User: The target is a thiol:disulfide interchange protein from Comamonadaceae.

Target sequence: MHQALAARRRVLTLSGAALLAANAPFGAAHAQSTAAQDTTWKKLEAASWIRDGQASAPQIVYVITDPNCIWCHRFWEAARPWVAAGKVQVRHLLVGIIRPDSPRKAATILNSKDPAAAIEQNEKAFGNGGIFPSGAVNESAKRKLDGNLQLMRELDFRGTPAIIFKNRAGVVEKIAGFPRSERMEAVMGER

Starting binder: PNFEGLSEEERRDVREKIEEAEELYEKAKRAIEEDNEFMAKYYSDQLYNKIAYLKRTYGDNKEVRELMKEFRKDLFELADEIIEHFNRRQ

All structures and binding outcomes discussed here are computed predictions, not measurements. What does the binder mutation R30Q do?

Expert: It is predicted to leave binding about the same. Neither arginine nor glutamine at this helix 1 position keeps a steady contact with the target, and the starting binder remains the parent sequence.

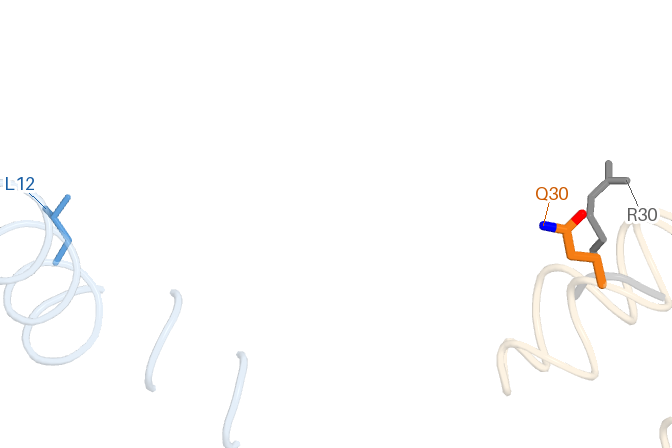
R30Q and target Leu12, with the old side chain in gray, the new one in orange and the target in blue. Here and below, any dashes link polar atoms that lie close in one sampled model; the text follows the consensus of the predictions, so the two can differ.

User: What about R89L?

Expert: This mutant is expected to be a stronger binder and becomes the parent sequence. Neither side chain at this loop position steadily touches the target. Elsewhere, binder Lys55 gains a hydrogen bond to the backbone of target Asn128, and binder Arg56 loses its salt bridge to target Asp101, but these changes do not clearly explain the gain.

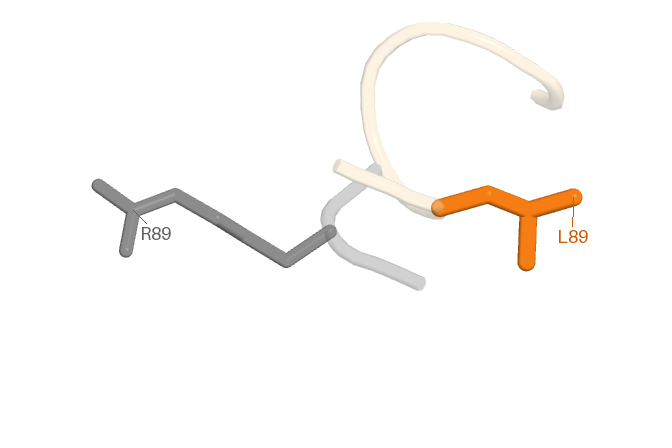
R89L, with no target residue near enough to show.

User: How does K41L fare?

Expert: It is predicted to weaken binding greatly. In helix 2, Lys41 lies against target Trp71, hydrogen bonds to it through its own backbone, and also bonds to the backbone of target Phe178. The mutant cannot be placed reliably on the target, perhaps because branched leucine lacks lysine's reach and polar tip.

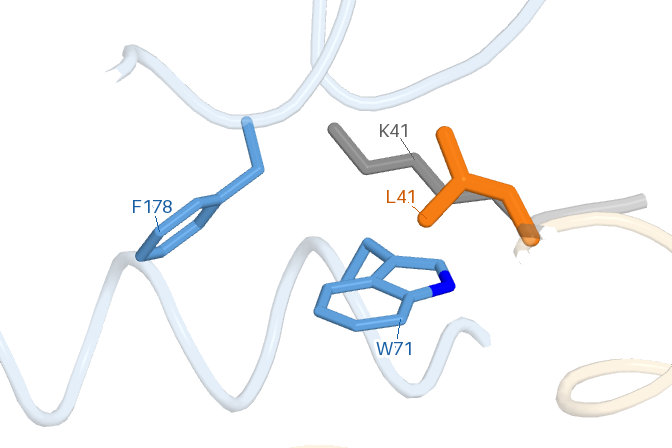
K41L beside target Trp71 and Phe178.

User: And S44F?

Expert: It scores far below the parent sequence. Ser44, in helix 2, hydrogen bonds to target Trp71, whereas the mutant has no dependable bound structure. Phenylalanine lacks the hydroxyl and is probably too bulky to sit beside the tryptophan.

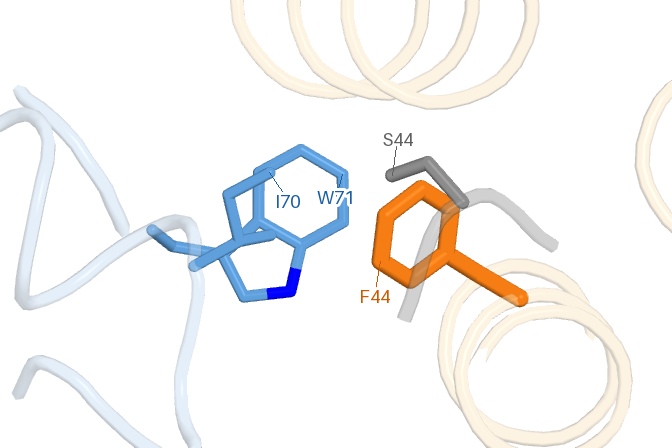
S44F with target Ile70 and Trp71.

User: What happens with K41E?

Expert: The mutation is expected to reduce affinity, though less than K41L. Glutamate preserves the contacts with target Trp71 but loses the bond to the target's Phe178 backbone, while binder Arg56 regains its salt bridge. Neither glutamate nor leucine can donate a side-chain hydrogen bond, which suggests that lysine's amino group matters.

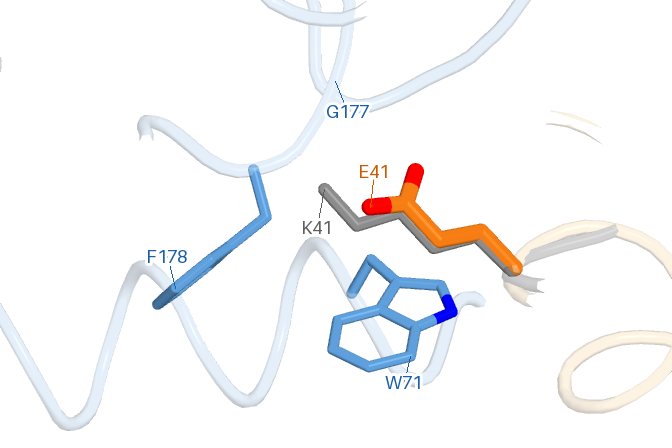
K41E near target Trp71, Gly177 and Phe178, with the old binder overlaid on the new pose.

User: What does A79Y do?

Expert: It is predicted to destabilize the complex severely. Ala79, in helix 3, rests against target Trp71, and with tyrosine no convincing binding arrangement emerges. A space that suits a methyl group likely cannot hold an aromatic ring.

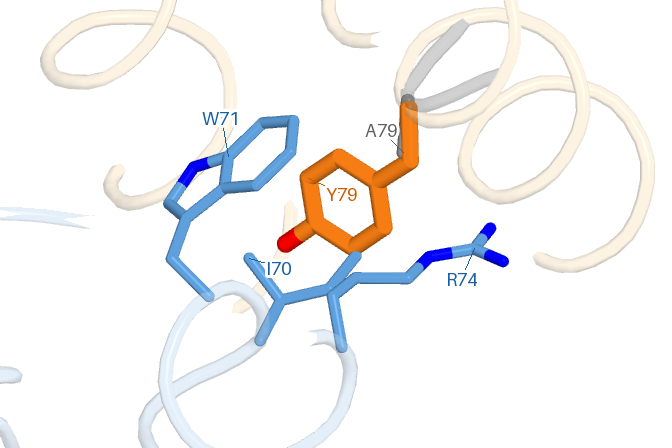
A79Y overlaid on the parent's pose, with target Ile70, Trp71 and Arg74.

User: And N49M?

Expert: This mutant is expected to be a much weaker binder. Asn49 in helix 2 touches target Arg99, and the methionine version finds no reliable placement. A short polar amide may suit that charged neighbor better than a longer hydrophobic chain.

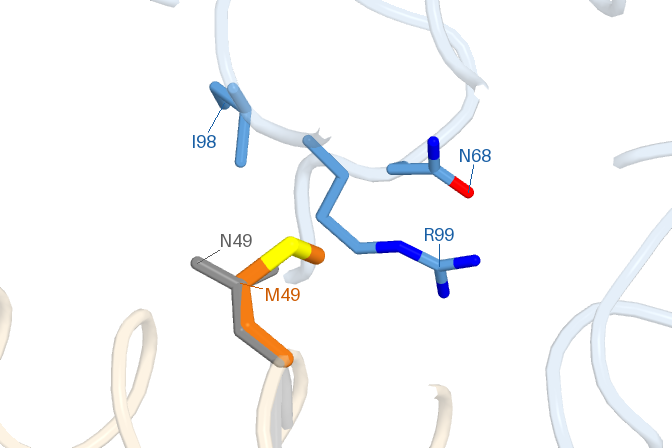
N49M overlaid on the parent's pose, with target Asn68, Ile98 and Arg99.

User: How does F76Y compare?

Expert: It scores below the parent sequence. Phe76, in helix 3, packs against target Ile70 and Gly127, and its backbone bonds to target Arg74. Tyrosine trades these for a hydrogen bond to target His73. The binder shifts, and its Arg56 comes near the similarly charged target Lys105. The added hydroxyl seems to disrupt a close fit.

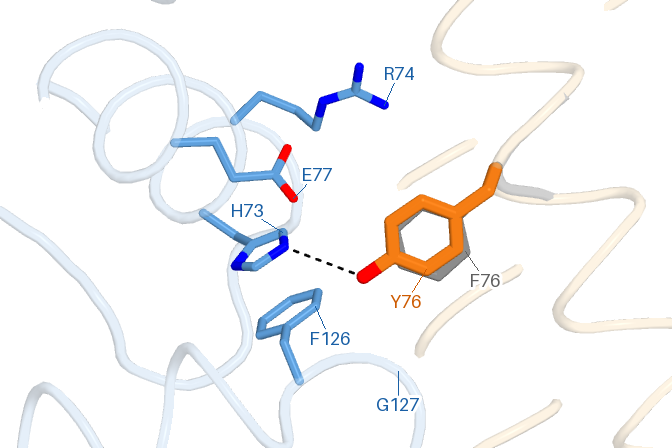
F76Y among target His73, Arg74, Phe126 and Gly127, with the old binder overlaid on the new pose.

User: What about E37Q?

Expert: It is predicted to weaken binding sharply. Glu37 in helix 2 forms a salt bridge with target Arg180, while the mutant's position on the target is uncertain. Glutamine is similar in size but neutral, so the charge is probably what counts.

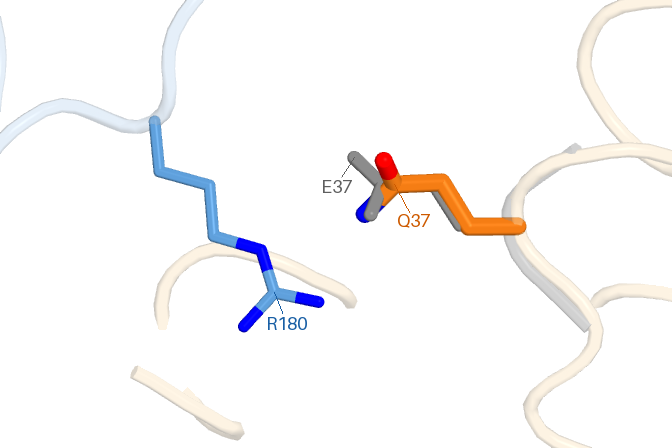
E37Q overlaid on the parent's pose, with target Arg180.

User: And Q90Y?

Expert: That mutation is expected to reduce affinity. Gln90, in the binder's terminal loop, lies against target Arg180 and Glu182. Tyrosine touches and hydrogen bonds to Arg180 but leaves Glu182, and binder Arg56 again pairs with target Asp101. This exchange offers no clear reason for the decline.

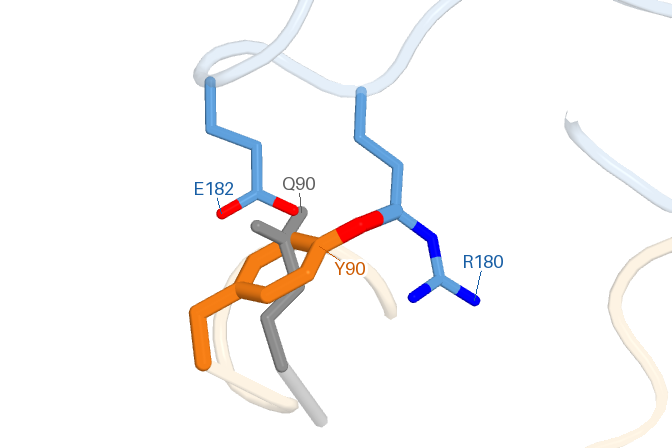
Q90Y near target Arg180 and Glu182, with the old binder overlaid on the new pose.

User: What does R72M do?

Expert: It is predicted to strengthen binding greatly, and it joins R89L in the parent sequence. Arg72 in helix 3 lies against target Gly127 and bonds to its backbone, whereas methionine keeps only the packing. The backbone of binder Phe86 gains a bond to target Arg180, and binder Lys55 loses its bond to target Asn128. A flexible, uncharged chain may cover the glycine without the cost of partly burying a charge.

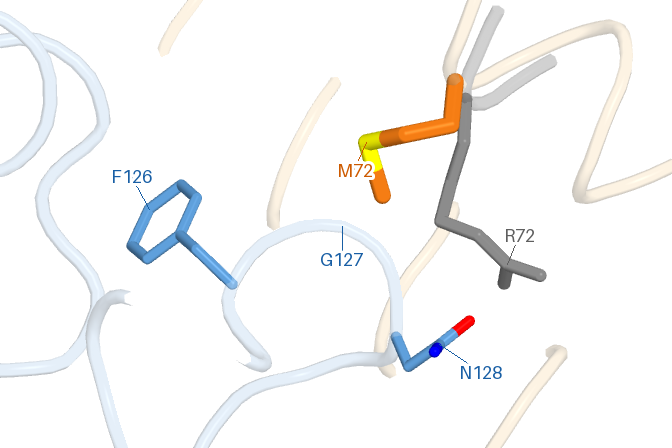
R72M beside target Phe126, Gly127 and Asn128.

User: How about F76V?

Expert: This mutant scores far below the parent sequence. Phe76 now nestles against target Ile70, Phe126 and Gly127, but valine offers only a backbone hydrogen bond to target Arg74. The binder moves, and its Phe86 loses the bond to target Arg180. Together with F76Y, this suggests that the site favors a large, wholly nonpolar ring.

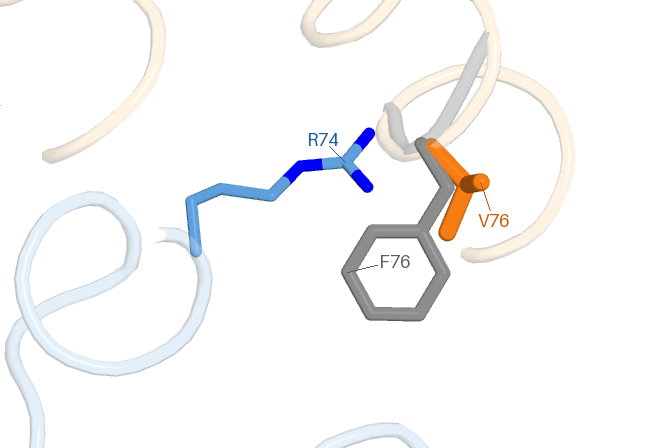
F76V near target Arg74, with the old binder overlaid on the new pose.

User: And Y48W?

Expert: It is predicted to destabilize the complex substantially. Tyr48 in helix 2 contacts target Asn68 and Phe126 and bonds to the latter's backbone. Tryptophan still touches Phe126 but bonds to the Asn68 backbone instead. The binder repositions, and its Lys41, Asp45 and Phe86 lose hydrogen bonds to target Trp71, Ile70 and Arg180, respectively. The larger ring may push the interface out of register.

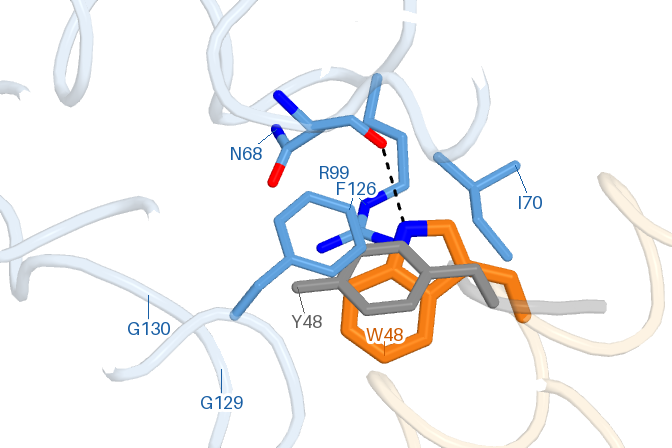
Y48W among target Asn68, Ile70, Arg99 and Phe126.

User: What happens with D45Q?

Expert: It is expected to enhance affinity greatly and is carried into the parent sequence. Asp45 in helix 2 bonds to the backbone of target Ile70. Glutamine bonds to the target backbone at both Asn68 and Ile70, and packs against target Ile70 and Ile98. Binder Ala52 now meets target Arg99, although binder Tyr48 and Phe86 lose their hydrogen bonds. The longer, neutral amide can both donate and accept hydrogen bonds, which plausibly suits exposed backbone amid hydrophobic side chains.

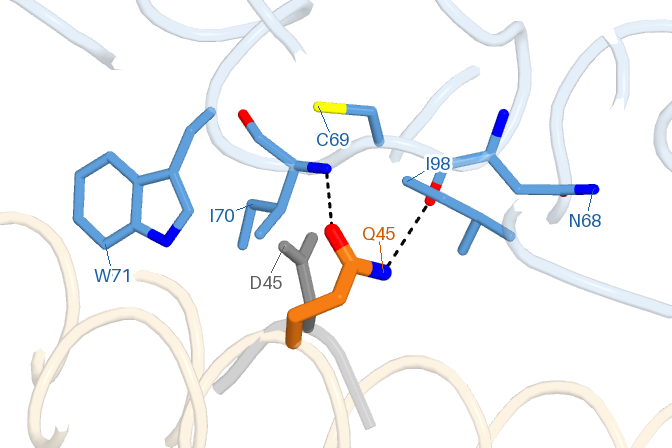
D45Q with target Asn68, Ile70, Trp71 and Ile98.

User: What about K55I?

Expert: It scores about level with the parent sequence, so Lys55 stays. This helix 2 lysine only grazes the target loop from Gly127 to Gly129, while isoleucine settles against target Asn128. The binder shifts, its Tyr48 regains the bond to target Phe126 and its Gln90 touches target Glu182, with no net predicted benefit.

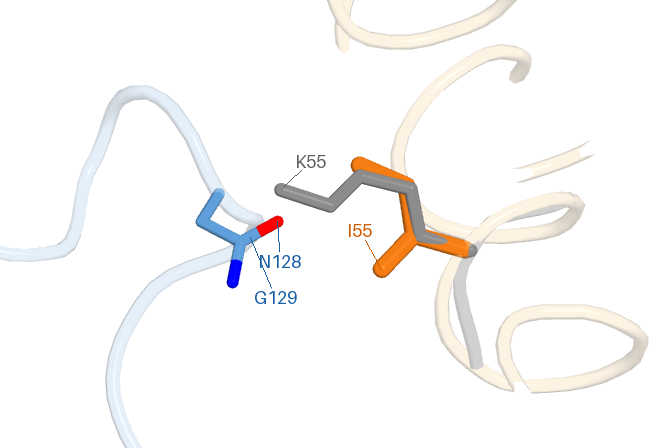
K55I near target Asn128 and Gly129, with the old binder overlaid on the new pose.

User: Which design ranks highest overall?

Expert: The one carrying D45Q, R72M and R89L. It scores far above the starting binder, and its interface is predicted with confidence.

Its sequence is: PNFEGLSEEERRDVREKIEEAEELYEKAKRAIEEDNEFMAKYYSQQLYNKIAYLKRTYGDNKEVRELMKEFMKDLFELADEIIEHFNRLQ

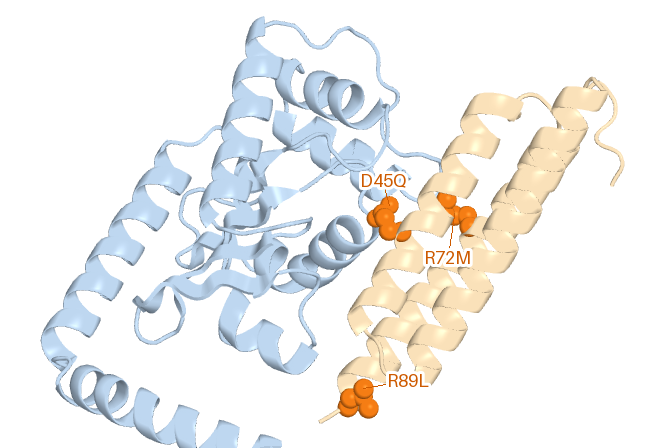
The final complex, with the target in pale blue, the binder in pale orange and side chains that differ from the start as orange spheres.

User: What does this target want from a binder?

Expert: The predictions favor helices 2 and 3 closing around target Ile70 and Trp71. Binder Gln45, Leu75 and Phe76 cover the isoleucine, with the neutral glutamine also bonding to target backbone. Around the tryptophan sit the binder's long Lys41, small Ser44 and Ala79, and hydrophobic Ile82 and Ile83. The target's Phe126 and Gly127 are best met by binder Tyr48, Phe76 and uncharged Met72.

Among polar contacts, the predictions favor acidic Glu37 opposite target Arg180, and Asn49 beside target Arg99. Binder Asp80 pairs with target Arg74 and binder Asn87 with target Ser181, though these, like binder positions 75, 82 and 83, are not varied here. Leucine is preferred to arginine at binder position 89 for unclear reasons.

On the binder, the predictions argue against bulky rings at 44 or 79, removing the charge at 37, leucine or glutamate at 41, tryptophan at 48, methionine at 49, tyrosine or valine at 76, and tyrosine at 90.